# Side-chain requirements for a nanobody against an XRE family regulator

The target was an XRE family transcriptional regulator from Burkholderiales, or possibly one domain of it. The site comprised a proline-rich loop near the N-terminus, a helix end with its adjoining loop, and a hydrophobic C-terminal helix.

Target sequence: MSRVSTPQVPKPEMPYPSLLGQVVKSERGHRGIDQASMAGFLGVSQSAYSRLESGDTTMNVWQLRLCATALGLSVSQLMAKVEVVARQIEGQGIEIVAERRTNPAAALIGLAILAAFLGS

Starting nanobody: QVQLVESGGGSVQPGGSLRLSCVVSGYTSSILFTGWFRQVPGKGLEWVSGINPRNGITYYADSVKGRFTISQDNAKNTVYLQMNSLKPEDTAMYYCAAYGYSRSTRTYEWYWGKGTQVTVSS

Computed backbone of the complex, before any changes:
């Protein structure tokens, strides 16, 4: 049998804007608030809001405050939730990064793992 | 430890189909993500598809969306990759991999199968 070299895989990663967006998405979903309602609250189109949730567009600090308000949270409460999740996924070997790197699979895998935690 | 055994590889003509299987055993409750990667000799590893075993949500690389389907059968501890509309570019060694907790290292690690060859040629 021919032997194949052990594959080298990238460490799973999570861009911080994507982490923030996923926590907002999870909190929104638990409250039954759809993307259109959030977008209306922020004064943006639904497609623009969807990009904020995915982290494809980084939300500014005003948008962060509006997201927190729509969720019935203070900014500090929202960010505390984000940081709790950050510590949890770091414990699973996921590297938190400023932005998506050259290996898009690492971010997709990190997202899949994060989604499992937030859905439980 | 988690163990993975792939099967279903082979040779097909362009436009053909194959179904890969990956039987997963061991501490399967510790697995956060199961997926397929592929490698052409002399090239880096490319992620193909994955599934979150807890919620069943599936993920695909852009190069295979619409052609490949990942699924799971929990009763058989098996993950499948249905590959349709195969192209010569899909020729590679395909690996099943799972990301899970390792008690021996006390960290989350990737576990790998030995791979199954897929060849698409006229």
């Amino acid at each position: 049998m021919s032997r194949v070299s052990t594959p080298q895989v990238p460490k799973p990663e999570m861009p911080y804007p994507s982490l923030l967006g996923q926590v907002v998405k999870s909190e929104r979903g638990h409250r039954g608030i759809d993307q259109a309602s959030m977008a209306g609250f922020l004064g943006v189109s639904q497609s623009a809001y969807s990009r904020l949730e995915s982290g494809d567009t980084t939300m500014n600090v005003w948008q962060l405050r509006l997201c927190a308000t729509a969720l019935g949270l203070s900014v500090s409460q929202l960010m505390a939730k984000v940081e709790v999740v950050a510590r949890q996924i770091e414990g699973q070997g996921i590297e938190i990064v400023a932005e998506r790197r050259t290996n898009p699979a690492a971010a997709l895998i990190g997202l899949a793992i994060l989604a499992a935690f937030l859905g439980s | 430890q988690v163990q993975l055994v792939e099967s279903g590889g082979g040779s097909v003509q362009p436009g053909g189909s194959l179904r890969l299987s990956c039987v997963v055993s061991g501490y399967t409750s510790s697995i956060l993500f199961t997926g397929w990667f592929r490698q052409v000799p002399g090239k880096g590893l490319e992620w193909v598809s994955g599934i979150n075993p807890r919620n069943g949500i599936t993920y695909y690389a852009d190069s295979v969306k619409g052609r490949f389907t990942i699924s799971q059968d929990n009763a058989k501890n098996t993950v499948y990759l249905q590959m349709n509309s195969l192209k010569p570019e899909d020729t590679a060694m395909y690996y099943c991999a799972a990301y899970g907790y390792s008690r021996s290292t006390r960290t989350y690690e990737w576990y790998w199968g030995k791979g199954t060859q897929v060849t698409v040629s006229s």

Binding was never measured, and every structure and outcome described here was computed. Each design was made from the best design so far. Residues are numbered sequentially along each chain and belong to the nanobody unless assigned to the target.

## 1. N52->V/W110->Y

N52->V/W110->Y was predicted to improve binding and was carried forward. Whereas the starting nanobody could not be placed reliably, V52 in CDR2 now rested on target A112, and Y110 in CDR3 on target V9 and P12. Valine plausibly suited the nonpolar helix better than asparagine, although neither substitution was tested alone.

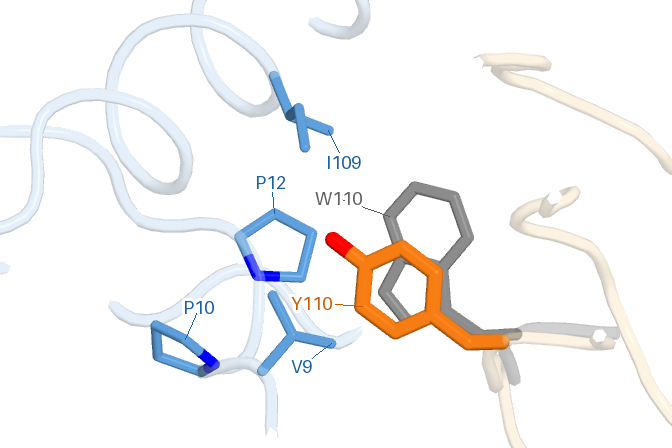
W110->Y beside target V9, P10, P12 and I109, with the old side chain gray, the new one orange and target residues blue. In every panel, a dashed line is a polar contact in that particular model; a bond that most other predictions lack is treated as absent in the text.

## 2. L32->N/Y99->V/S104->I

L32->N/Y99->V/S104->I was far inferior by the score, and no reliable complex emerged. L32 had contacted target Q92 and I113, while Y99 had met target P12 and I113 and hydrogen-bonded to the target Q92 backbone. Since S104 had no stable contact, the other two substitutions were the likelier causes.

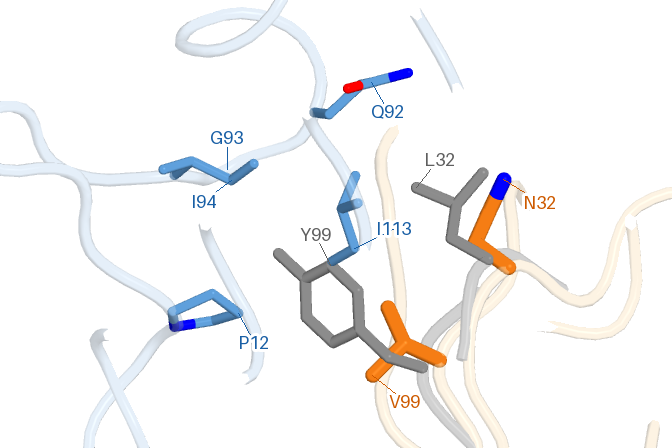
Y99->V and L32->N superimposed on the earlier pose, near target P12, Q92 and I113.

## 3. I57->K

I57->K was computed to be favorable and was retained. Neither side chain at this CDR2 position held a lasting contact, but nearby N55 gained one with target A116. Lysine may have suited an exposed position better, helping the loop settle.

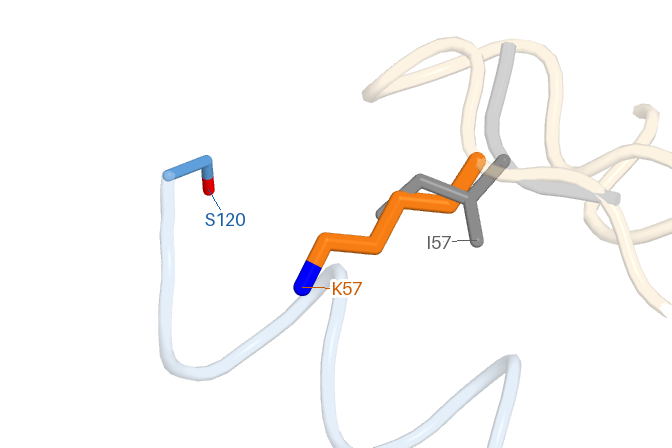
I57->K near target S120.

## 4. R54->K/Y59->L/T107->S

Superior by the score, R54->K/Y59->L/T107->S became the best design so far. K54 kept the contact with target A116, and S107 grazed target K11. Position 59 stayed on target A112 but exchanged target L108 for I109. Elsewhere, W47 reached target I109 and Y99 reached target K11, while F33 left target A112 and Y99 left target I113. The smaller leucine may have fitted the helix more snugly, but its contribution was not isolated.

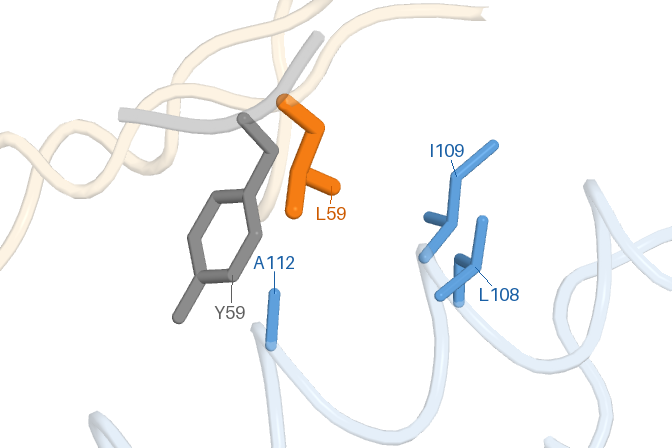
Y59->L beside target L108, I109 and A112.

## 5. F33->Y/Y99->H

F33->Y/Y99->H was predicted to impair binding. In CDR1, Y33 preserved the contacts with target I109 and I113. H99 kept the hydrogen bond to the backbone of target Q92, but lost the one to target G93 and the contact with target K11. The backbone hydrogen bond from Y108 to target K11 also disappeared. Histidine may have been too short to bridge the two target segments fully.

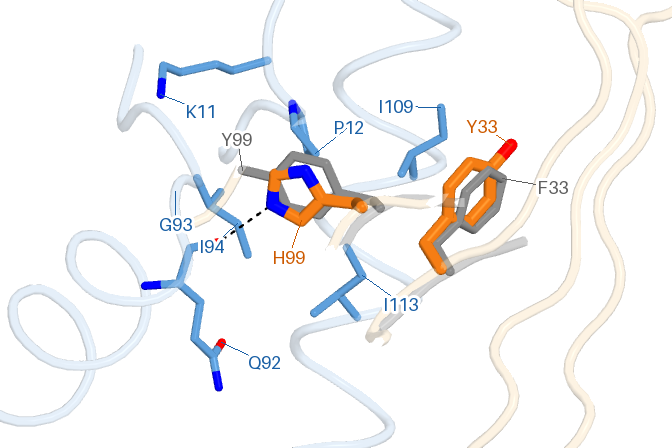
Y99->H and F33->Y among target K11, P12, Q92, G93, I109 and I113.

## 6. F33->V/Y110->H

The computed effect of F33->V/Y110->H was strongly unfavorable, leaving no dependable pose. F33 had covered target I109 and I113, and Y110 target V9 and P12. Shrinking both residues probably removed nonpolar surface from two parts of the interface at once.

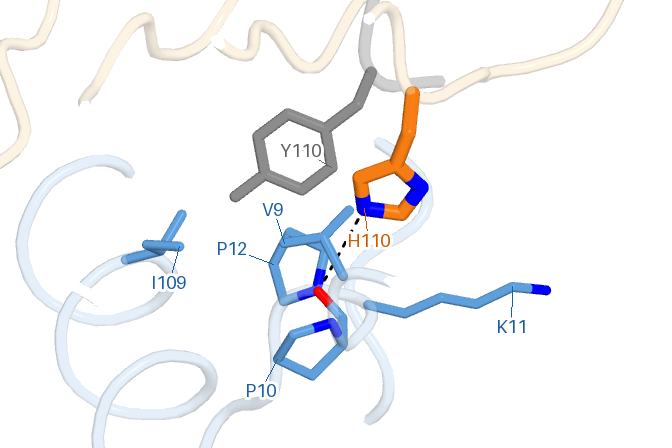
Y110->H near target V9, P10, K11, P12 and I109.

## 7. V52->A

V52->A alone was predicted to be severely damaging. Valine had sat against target A112, whereas alanine only brushed target A112 and A116, and L59 slipped from target I109 to L108. Because these target alanines protrude so little, the nanobody apparently had to supply the bulk.

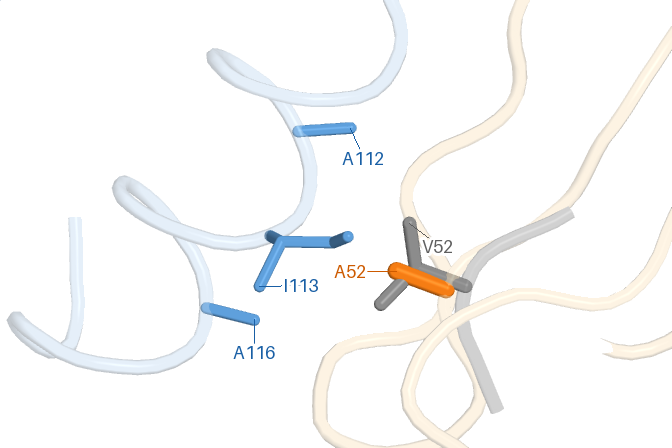
V52->A facing target A112, I113 and A116.

## 8. V52->N/L59->Y/Y110->W

Restoring three starting residues through V52->N/L59->Y/Y110->W gave a design far inferior by the score. N52 hydrogen-bonded to the target A112 backbone and touched target A116, Y59 lacked leucine's contact with target I109, and W110 traded target P12 for I109. W47, K54 and Y99 each lost a partner, despite gains for F33 and Y99. The new hydrogen bond seemingly could not offset the altered packing.

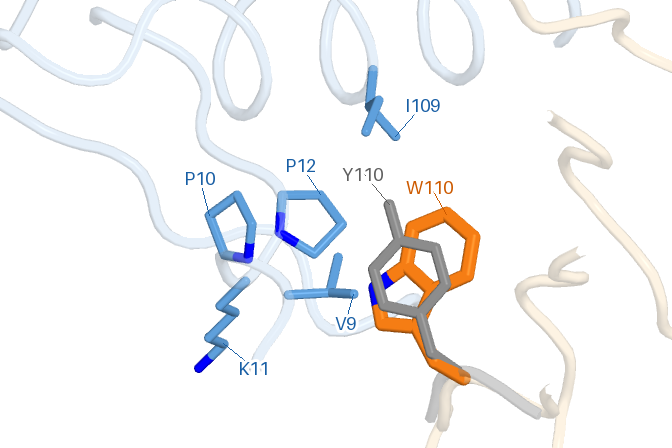
Y110->W beside target V9, P10, K11, P12 and I109.

## 9. F33->Y

F33->Y was predicted to be tolerated, with essentially no change, and was not adopted. Either ring lay against target I109 and I113. The neutrality of the added hydroxyl pointed to Y99->H as the likely liability in design 5.

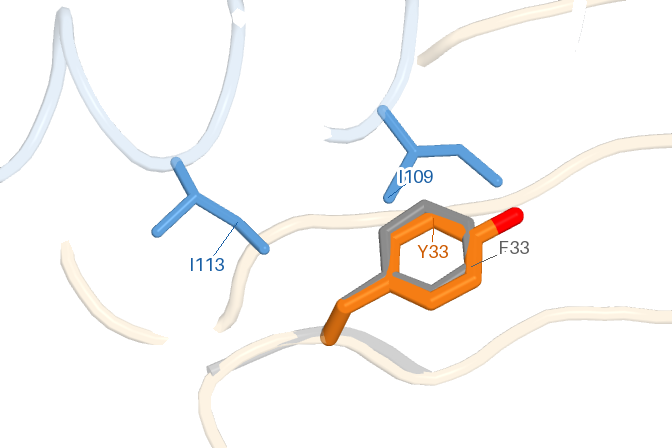
F33->Y against target I109 and I113.

## 10. F33->L/S104->N

F33->L/S104->N was computed to be unfavorable. L33 reached target I109 but not I113, and both Y99 and Y108 lost their interactions with target K11. Position 104 remained without a stable partner, making loss of the aromatic ring the more plausible cause.

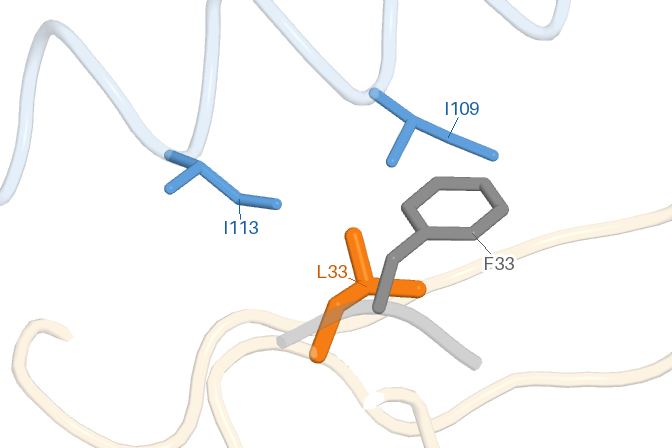
F33->L beside target I109 and I113.

## 11. F33->G

Removing a side chain with F33->G was predicted to impair binding greatly. Its contacts with target I109 and I113 vanished, and L45, L59 and Y99 parted from target V9, I109 and K11, respectively. A new contact between K57 and target A115 did not compensate. The ring therefore appeared to support packing well beyond its own position.

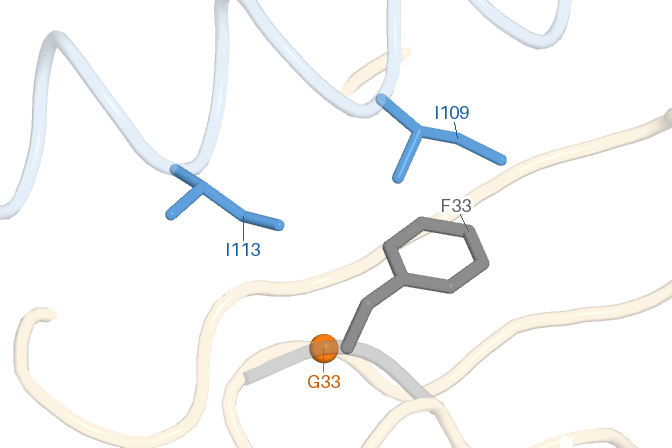
F33->G opposite target I109 and I113.

## 12. Y108->D

Y108->D was computed to be highly unfavorable, and the nanobody's placement became uncertain. This CDR3 tyrosine had lain over target G91 and Q92 while its backbone hydrogen-bonded to target K11. Aspartate offers little packing surface, and its charge may have been poorly accommodated by carbonyls at the helix end.

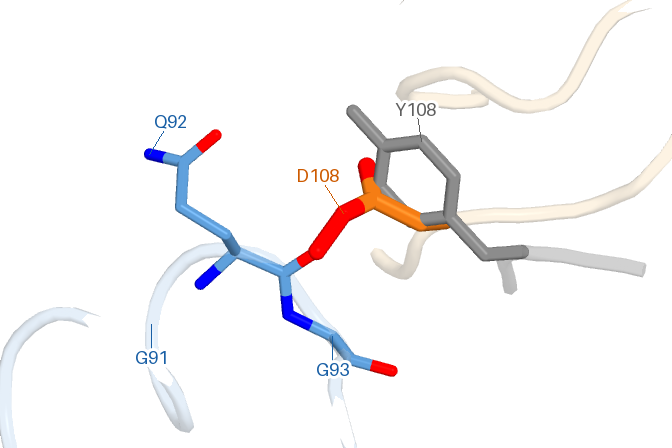
Y108->D near target G91, Q92 and G93.

## 13. Y108->W

Y108->W was about equal by the score, so tyrosine stayed. Tryptophan maintained the backbone hydrogen bond to target K11, covered target Q92 and G93, and hydrogen-bonded to the target G91 backbone. A broad aromatic face seemed sufficient here, with no evident gain from the extra bond.

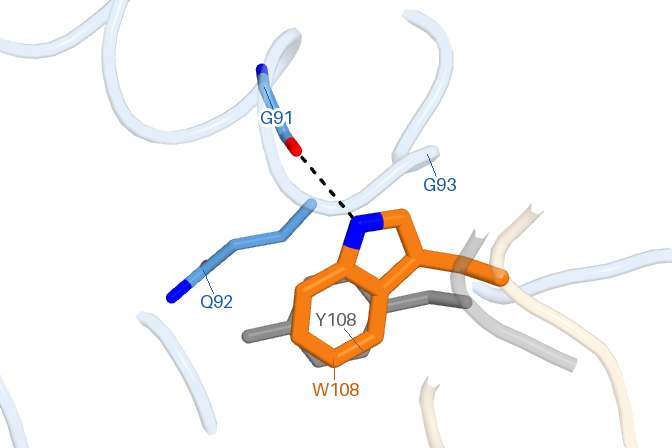
Y108->W beside target G91, Q92 and G93.

## 14. Y99->H/S104->D/Y108->Q

The prediction for Y99->H/S104->D/Y108->Q was severely impaired binding, with no trustworthy pose. Both tyrosines had linked target K11 to the region around target Q92. Replacing them together probably dismantled that bridge, although an effect of the new charge at 104 could not be excluded.

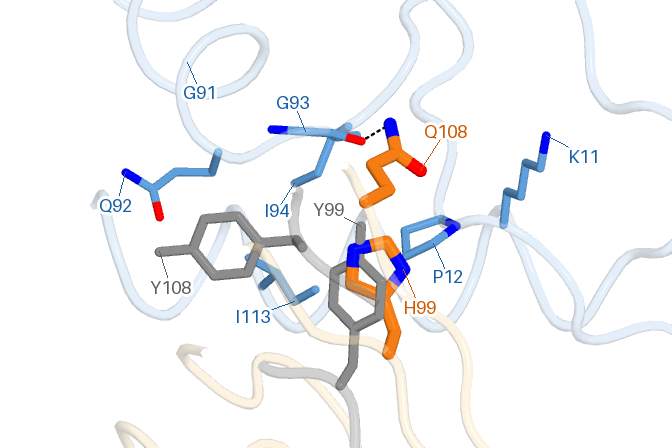
Y99->H and Y108->Q among target K11, P12, G91, Q92 and G93.

## 15. L32->V/T105->I/S107->N

L32->V/T105->I/S107->N proved far inferior by the score. V32 kept target I113 but no longer reached target Q92. F33 lost target I113, Y99 lost its hydrogen bond to target Q92, and Y108 left target G91, with both tyrosines now against target G93. Contacts at 105 and 107 were unchanged, tentatively implicating the shorter side chain at 32.

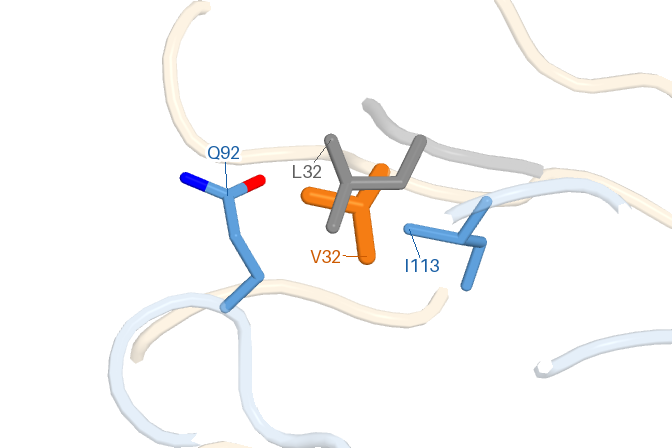
L32->V near target Q92 and I113.

## 16. V52->K/Y110->I

V52->K/Y110->I was predicted to be very damaging and yielded no credible complex. Lysine introduced a long, charged chain where valine had met target A112, and isoleucine replaced the ring that had covered target V9 and P12. Either or both could have been responsible.

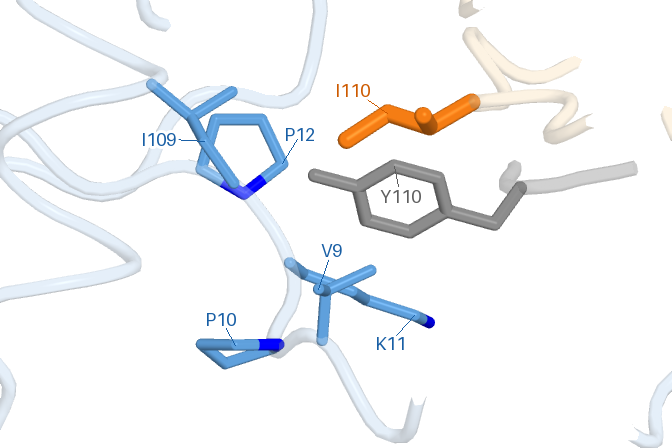
Y110->I beside target V9, P10, K11, P12 and I109.

## 17. F33->L/L59->Y/E109->Q

F33->L/L59->Y/E109->Q was computed to be strongly unfavorable. The nanobody shifted, leaving L33 on target A112 and I113 and Y59 on target A112, so that neither touched target I109. V52 replaced K54 and N55 against target A116, and Y99 exchanged target K11 for I113. Nanobody position 109 had no lasting contact before or after, suggesting that the helix-facing substitutions mattered more.

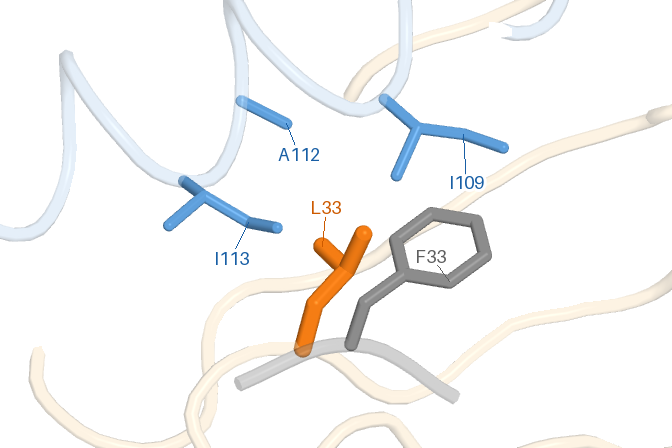
F33->L near target I109, A112 and I113.

## The best design and what the target favors

Design 4 was the best overall, carrying N52->V/R54->K/I57->K/Y59->L/T107->S/W110->Y. It was far superior to the start by the score, although its interface was predicted with only moderate confidence.

Final sequence: QVQLVESGGGSVQPGGSLRLSCVVSGYTSSILFTGWFRQVPGKGLEWVSGIVPKNGKTLYADSVKGRFTISQDNAKNTVYLQMNSLKPEDTAMYYCAAYGYSRSTRSYEYYWGKGTQVTVSS

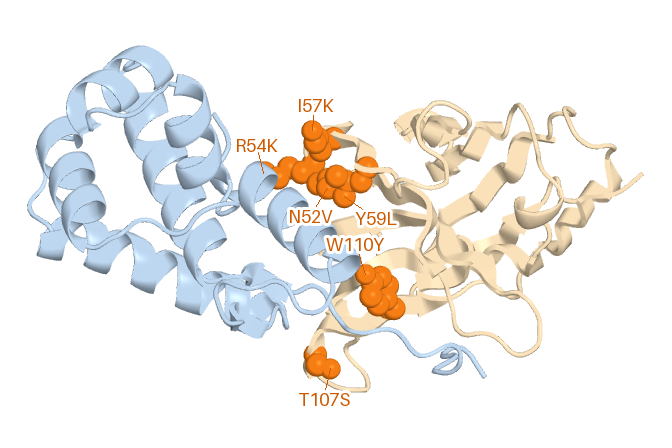
The final complex, with the target pale blue, the nanobody pale orange and side chains differing from the start as orange spheres.

Against the target's hydrophobic helix, the predictions favored phenylalanine or tyrosine at 33 and valine at 52. Leucines at 32 and 59 were also preferred, though only on evidence from combined substitutions. Lysine was better than isoleucine at the peripheral position 57.

Around the target's N-terminal loop and its G91–G93 segment, the predictions favored CDR3 aromatics: tyrosine or tryptophan at 108 and, less directly, tyrosine at 99 and 110. The framework completed the interface, with F37, L45 and W112 around target V9 and W47 on the helix, but these residues were never varied.

The predictions argued against shrinking positions 33 or 52 and against aspartate at 108. Combinations that shortened 32 or 99, or made 52 polar, also fared poorly. Overall, they favored closely fitted nonpolar and aromatic surfaces, and an added hydrogen bond was no guarantee of improvement.